Student: The target is the integrating conjugative element protein of the PFL_4695 family from Pseudomonas borbori, or possibly one domain of it: MLPVSSALLSPGNIAPRALNMPGLRPFFLLGGDPRSLSWLRENAARLRAMGAVGLAVEVADSEALSRIRATAPDLVIVPVNGDDIAARLRISHYPVLVTATRLDQ

The starting minibinder is: NNKKKEEKRKQLEKLLKALKEIIKQIFEYVEDMEKEEGGEEGGEEREEEAELLIDLMADIAKAIVKEIREILEEESQ

Predicted structure:
Amino acid sequence: MLPVSSALLSPGNIAPRALNMPGLRPFFLLGGDPRSLSWLRENAARLRAMGAVGLAVEVADSEALSRIRATAPDLVIVPVNGDDIAARLRISHYPVLVTATRLDQ
Amino acid sequence: NNKKKEEKRKQLEKLLKALKEIIKQIFEYVEDMEKEEGGEEGGEEREEEAELLIDLMADIAKAIVKEIREILEEESQ
């Protein structure tokens, strides 16, 4: 399962975008990079409150995955190639939070 | 070894709970779509949005199932 790499995604900025997907469970994309970990730390309470599922789209090894999970231990975070999701959502960067009404950082 | 088994069990519980919630939300979405279809003429654009949502939720569910399978395969070894 590891390593996981996502050719279409890299760390970076995403402009906020409105979505209209009523029923979509909130989820977020991130990697093991310092930007993703800082973002996760800053947003952990928000992500927990909405029950968001985390998708770790760039994870080199099990220690990197453990480090991500330790930053927000009550969240479900699973490693996955994020290229299909990125194509469907037309995004190229993480970290990003996706909800039924919004896509932003 | 007991600590490792406990951590894997807790991880499995979280994954199963998340998977259950995703399936429930897909079901509720399909139910809501059936209500709207009866009340409004949506057309192909609404159908495309439904496919996008279902595909996104299915991709997330697939990732969760993969993690569950990895845990169970380690337990069988």

Tutor: All structures and binding effects here are model predictions, not experimental measurements.

Student: What happens with threonine in place of the binder's Glu21 and valine in place of both Ile60 and Ala63?

Tutor: The design is predicted to bind far more weakly. Originally, Glu21 lies against target Arg25, Ile60 against target Phe27 and Leu55, and Ala63 against target Val80. Shortening Ile60 may leave a gap, and enlarging Ala63 may crowd the surface, but there is no reliable pose to show this. The starting design remains the running best.

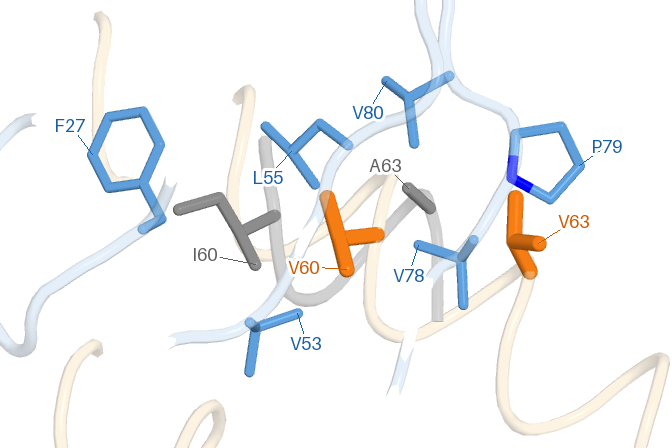
Valine in place of Ile60 and Ala63 near target Phe27, Leu55 and Val80, with old side chains gray, new ones orange and target residues blue. Throughout, dashed lines are the polar contacts of just the one model drawn; the text counts only contacts that most of the models share.

Student: And serine in place of Ile22?

Tutor: The modelled interaction gets weaker. Ile22, on the binder's first helix, rests against target Arg25, whereas serine makes no lasting contact. Arginine has a long hydrocarbon stem, which a small polar side chain probably cannot cover. The mutation is dropped.

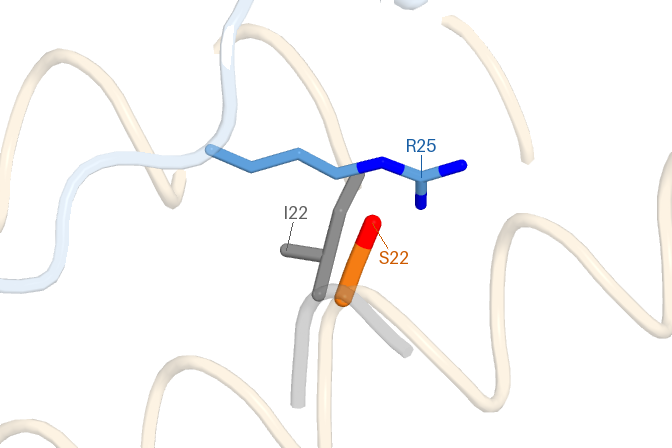
Serine in place of Ile22, with target Arg25.

Student: What about tryptophan in place of Gln25, methionine in place of Tyr29 and tyrosine in place of Leu56?

Tutor: This design is predicted to bind more weakly and is set aside. Trp25 trades target Arg25 for Gly23 and Leu24, hydrogen bonding to the glycine's backbone, while Met29 lets go of target Pro22. Leu56, on the second helix, nestles among target Met21, Leu24, Ile85, Arg88 and Leu89. Tyrosine keeps only Ile85 and reaches Phe27 and Leu55 instead. Its ring may suit that largely hydrophobic site poorly, though any of the mutations could contribute.

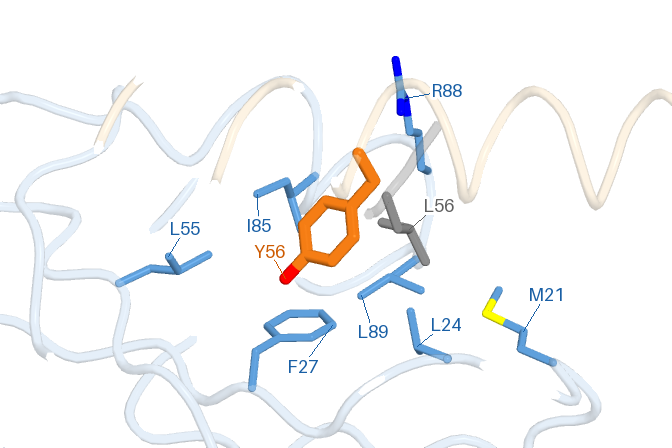
Tyrosine in place of Leu56, with target Met21, Leu24, Phe27 and Ile85.

Student: Suppose tyrosine in place of Leu56 comes with leucine in place of Ala18.

Tutor: Again the modelled interaction gets weaker, and the pair is dropped. Ala18 sits against target Val76, so both mutations add bulk where the surfaces already meet. Crowding is plausible, but the new pose is too uncertain to read.

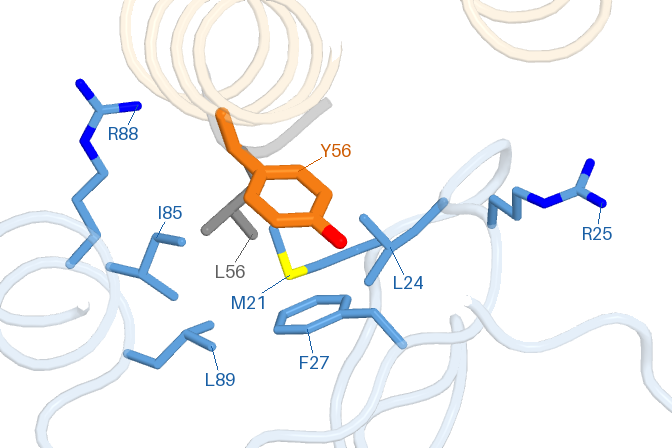
Tyrosine in place of Leu56, with target Met21, Leu24, Ile85 and Leu89.

Student: How about tyrosine in place of Ile22 and phenylalanine in place of Glu70?

Tutor: Predicted binding is about the same, so neither is kept. Tyr22 holds on to target Arg25 and adds Val53, while Phe70 meets target Met1 as glutamate does. Contacts from the binder's Tyr29, Leu53 and Met57 disappear just as with Ser22, so those losses seem not to explain serine's result. Having enough bulk at position 22 may matter more.

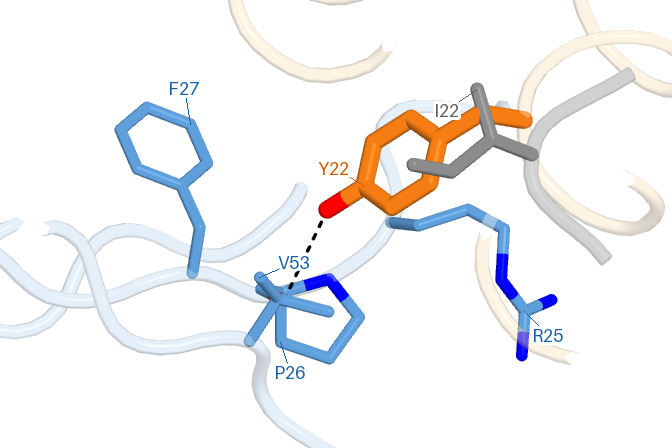
Tyrosine in place of Ile22, with target Arg25 and Val53.

Student: What does arginine do in place of Glu21, Leu52 and Glu67 together?

Tutor: The modelled interaction is about as strong as before, though the binder shifts. Arg21 leaves target Arg25 for Val53 and the Gly51 backbone. Arg52 leaves target Met21 and Arg88 for the Asn20 backbone. Glu67's salt bridge to target Arg69 goes, and Arg67 hydrogen bonds to the target's Met1 backbone while touching Val4 and Pro79. The new backbone hydrogen bonds may offset the losses. The running best stands.

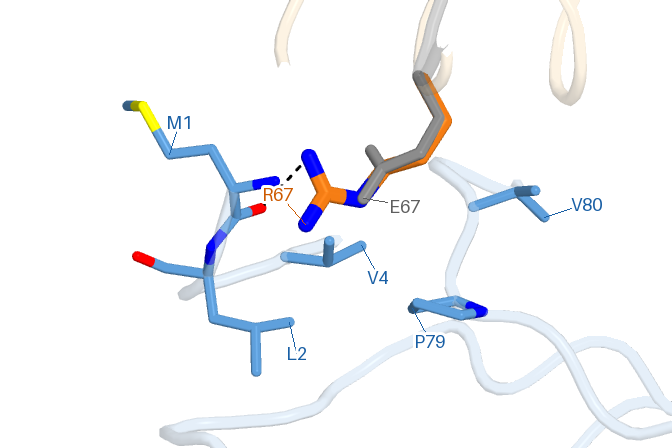
Arginine in place of Glu67 near target Met1, Val4 and Pro79, with the old binder laid onto the new pose.

Student: And asparagine in place of Glu49?

Tutor: There is no appreciable change in predicted binding. Glu49 only grazes target Asn20, whereas asparagine hydrogen bonds to its backbone. A hydrogen bond that merely replaces one to water often gains little, which may apply here. Glu49 stays.

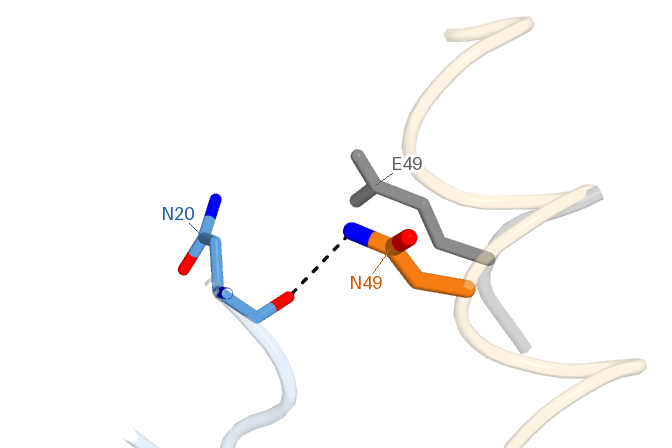
Asparagine in place of Glu49, with target Asn20.

Student: What about methionine in place of Leu56, with tyrosine in place of both Lys66 and Glu67?

Tutor: The design is predicted to bind more weakly and is discarded. Met56 touches only target Phe27 and Ile85, missing most of leucine's partners. Tyr66 still meets target Met1, and Tyr67 lies against target Arg69 and Val78 but cannot form a salt bridge. Either the altered packing or the lost charge pair could be responsible.

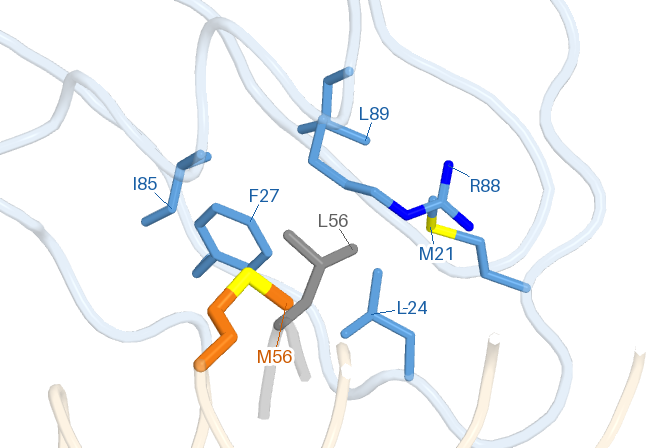
Methionine in place of Leu56, with target Met21, Leu24, Phe27 and Ile85.

Student: What if serine goes in place of Asp59 and methionine in place of Glu67?

Tutor: The modelled interaction weakens, so both are dropped. Asp59 lies against target Ile85 and pairs with Arg88, although it is close to the like-charged Asp84. Serine hardly reaches Ile85. Met67 touches target Val78 and Pro79 but gives up Arg69. Two salt bridges thus vanish with little new packing, a likely reason for the decline.

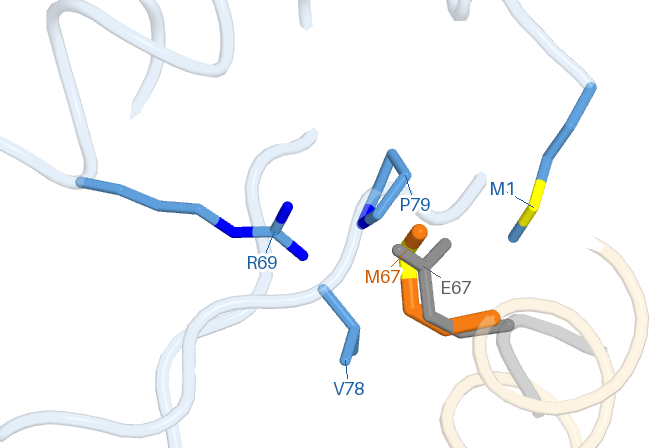
Methionine in place of Glu67, with target Arg69, Val78 and Pro79.

Student: And alanine in place of Leu56 with glycine in place of Glu67?

Tutor: Here the modelled interaction gets much weaker, and the pair is rejected. No dependable pose emerges. Alanine is presumably too short to fill leucine's site, while glycine removes the partner of target Arg69 and tends to loosen helices.

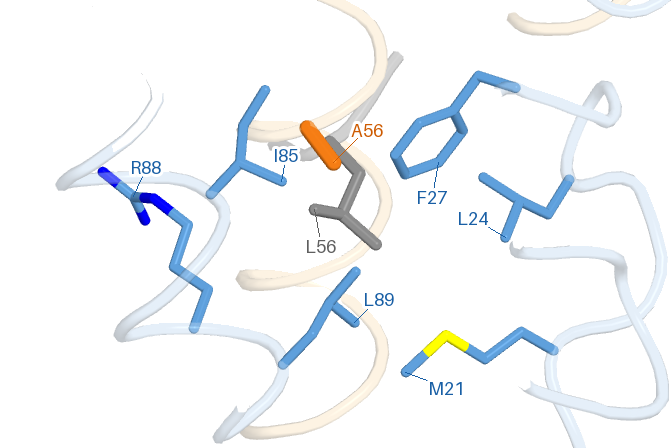
Alanine in place of Leu56, with target Met21, Leu24, Ile85 and Leu89.

Student: How about aspartate in place of Ile60, threonine in place of Ala63 and serine in place of Glu70?

Tutor: This design is predicted to bind far more weakly, leaving the running best unchanged. The old residues meet target Phe27 and Leu55, Val80, and Met1 respectively, all nonpolar. Burying aspartate's charge among such residues would be costly, and threonine may crowd Val80, but the binder cannot be placed reliably enough to tell.

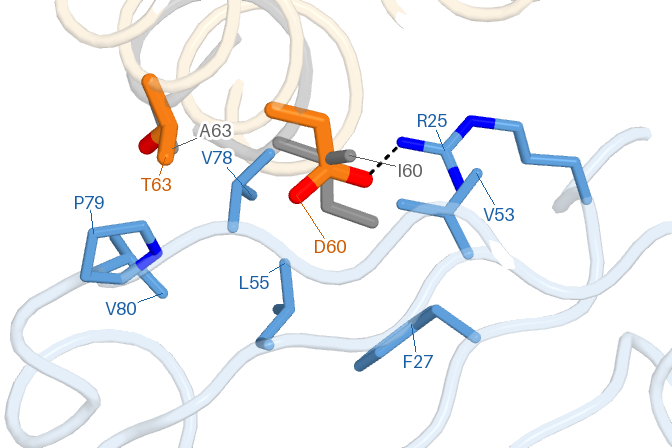
Aspartate in place of Ile60 and threonine in place of Ala63, with target Phe27, Leu55 and Val80.

Student: What happens with isoleucine in place of both Arg46 and Asp59?

Tutor: The design is predicted to bind more tightly and becomes the running best. Position 46 has no stable target contact either way. Ile59 gives up the salt bridge to target Arg88, but it offers Ile85 a hydrophobic partner and removes a negative charge beside Asp84. Serine also removes that charge, so isoleucine's bulk may matter, though neither mutation appears alone.

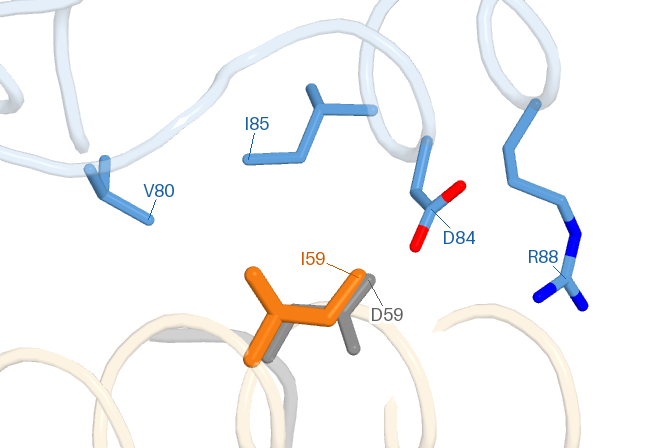
Isoleucine in place of Asp59, with target Asp84, Ile85 and Arg88.

Student: Building on that, what about aspartate in place of Glu21, arginine in place of Leu56 and leucine in place of Glu67?

Tutor: The modelled interaction gets far weaker, and none is kept. In the running best, Glu21 and Glu67 form salt bridges with target Arg25 and Arg69. Aspartate shortens one partner, leucine removes the other, and arginine brings charge to a site lined by target Met21, Leu24 and Ile85. All are plausible causes, but the new pose is unreliable.

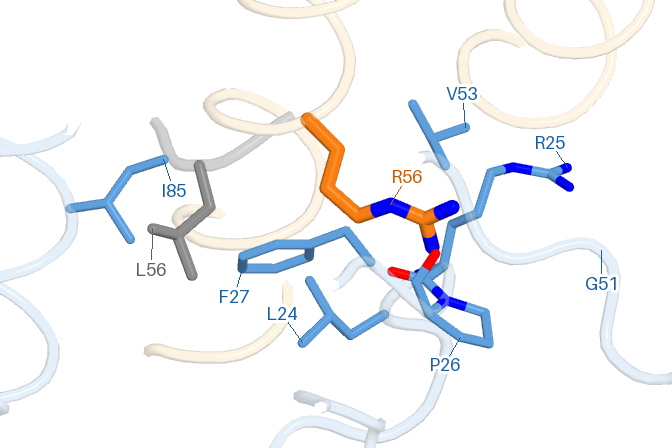
Arginine in place of Leu56 near target Leu24, Phe27 and Ile85, with the variant laid onto the earlier design's pose.

Student: And methionine in place of Lys14?

Tutor: With that single mutation the design is predicted to bind more tightly, making it the running best. Lysine hydrogen bonds to the backbone of target Pro73, whereas methionine settles along target Asp74, Leu75 and Val76. This loop apparently gains more from a flexible nonpolar side chain than from the hydrogen bond.

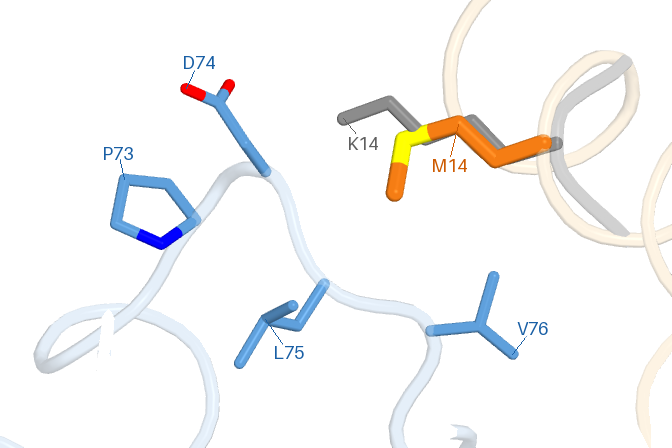
Methionine in place of Lys14, with target Pro73, Asp74, Leu75 and Val76.

Student: What about arginine in place of Lys66?

Tutor: The modelled interaction is essentially unchanged. Lysine rests against target Met1 and arginine just brushes it, suggesting that this contact matters little. Lys66 stays.

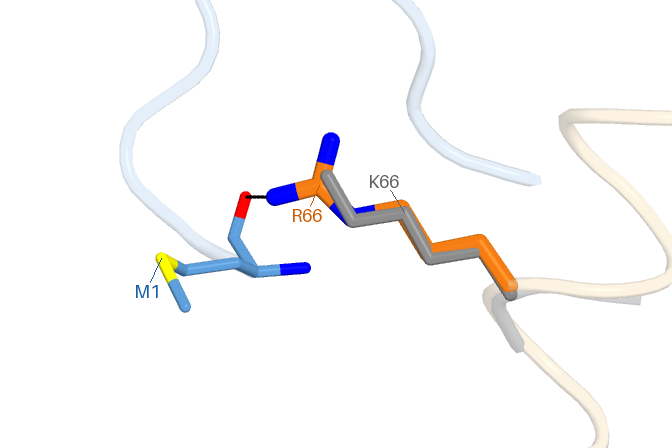
Arginine in place of Lys66, with target Met1.

Student: How about aspartate in place of Ile22 and valine in place of Leu56?

Tutor: This pair is predicted to bind far more weakly and is dropped. Asp22 gains a salt bridge to target Arg25, but the shorter Val56 keeps only target Phe27, losing Met21, Leu24 and Ile85. The binder's Met14 also leaves its target loop. One new charge pair seemingly cannot replace so much hydrophobic packing.

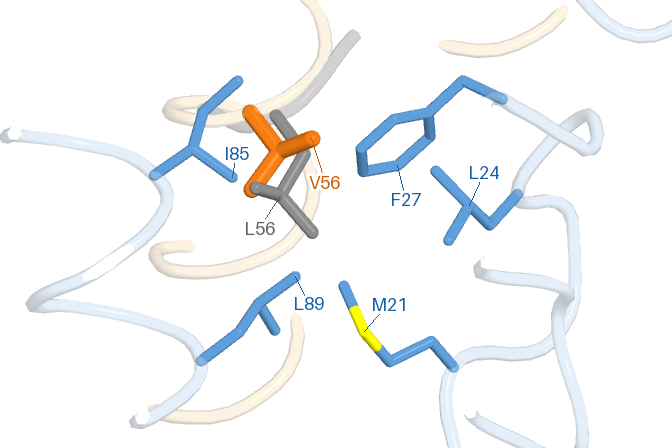
Valine in place of Leu56, with target Met21, Leu24, Phe27 and Ile85.

Student: What about glutamate in place of Gln25, alanine in place of Leu53 and valine in place of Asp55?

Tutor: The modelled interaction gets stronger, and all three join the running best. Glu25 still lies against target Arg25 and adds a salt bridge. Ala53 keeps target Met21 but releases Gly23 and Leu24, while Val55 touches target Arg88 without aspartate's charge pair. The binder's Ala18 and Ile59 also pick up target Val76 and Asp84. The new salt bridge may help, as may a closer fit, but their shares cannot be separated.

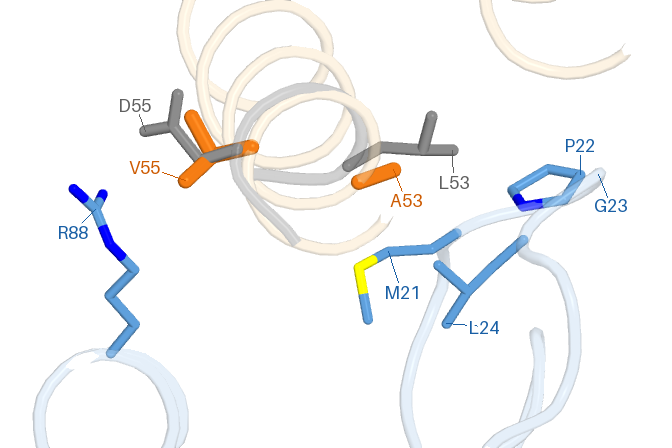
Alanine in place of Leu53 and valine in place of Asp55, with target Met21, Leu24 and Arg88.

Student: And isoleucine in place of Val30, with arginine in place of Lys66?

Tutor: Predicted binding stays about level, so neither is carried forward. Position 30 makes no lasting target contact with either side chain, and Arg66 meets target Met1 as lysine does. These conservative swaps give the target little that is new.

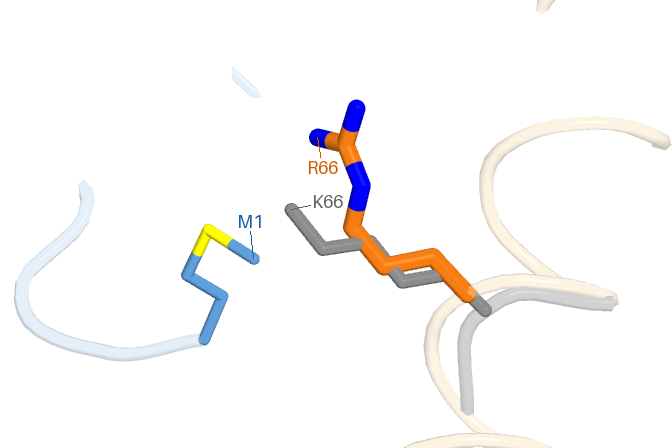
Arginine in place of Lys66, with target Met1.

Student: What happens with leucine in place of both Ala18 and Glu49, and proline in place of Lys66?

Tutor: The modelled interaction gets much weaker, and the mutations are dropped. Leu18 may crowd target Val76, Leu49 cannot make the hydrogen bond Glu49 now forms with target Asn20, and proline probably disrupts the second helix near target Met1. Without a trustworthy pose, these remain inferences.

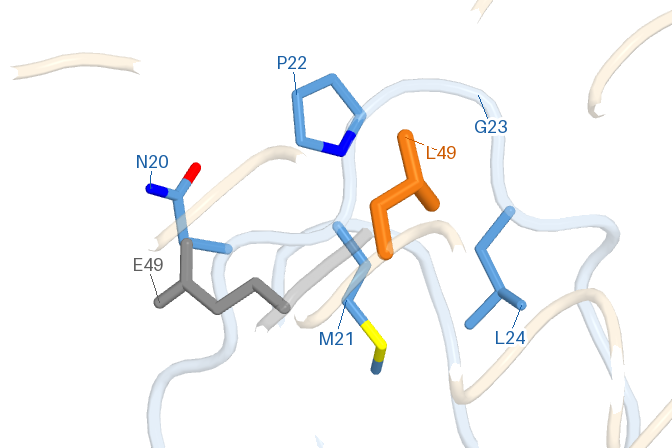
Leucine in place of Glu49 near target Asn20 and Met21, with the variant laid onto the earlier design's pose.

Student: Which design is the best overall?

Tutor: The one carrying Met14, Glu25, Ile46, Ala53, Val55 and Ile59. It is predicted to bind far more tightly than the start, with a confidently modelled interface. Its sequence is: NNKKKEEKRKQLEMLLKALKEIIKEIFEYVEDMEKEEGGEEGGEEIEEEAELAIVLMAIIAKAIVKEIREILEEESQ

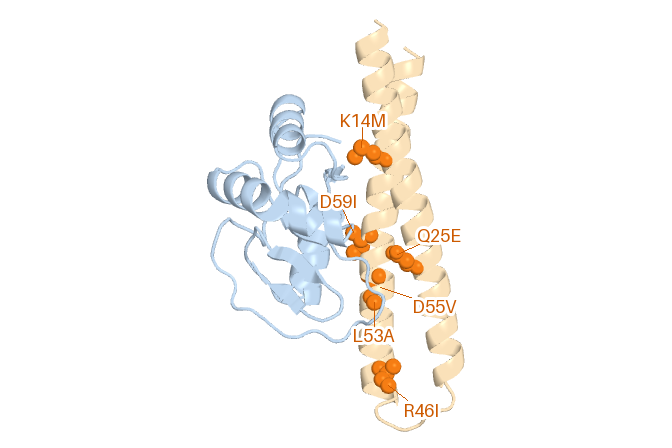
The whole final complex, with the target pale blue, the binder pale orange and side chains that differ from the start as orange spheres.

Student: So what does this target want from a binder?

Tutor: The predictions favor a hydrophobic center on the binder's second helix: Leu56 against target Met21, Leu24, Phe27 and Ile85, Ile60 against target Phe27, Val53 and Leu55, and Ile59 beside target Ile85. Every design replacing Leu56 or Ile60 is predicted to bind more weakly, although each carries other mutations too.

On the first helix, they favor methionine at 14 along the target's Asp74 to Val76 loop, and a sizeable side chain at 22 against target Arg25. Glutamates at 21 and 25 complement that arginine, and Glu67 complements target Arg69, though a shifted pose manages without Glu21 and Glu67. Salt bridges to target Arg88 appear dispensable, and positions 66 and 70 tolerate some change.

More tentatively, they favor keeping alanine at 18 and 63, close to target Val76 and Val80. The changes to avoid are small polar residues at 22, charge or a change of shape at 56 and 60, and glycine or proline within the binding helices.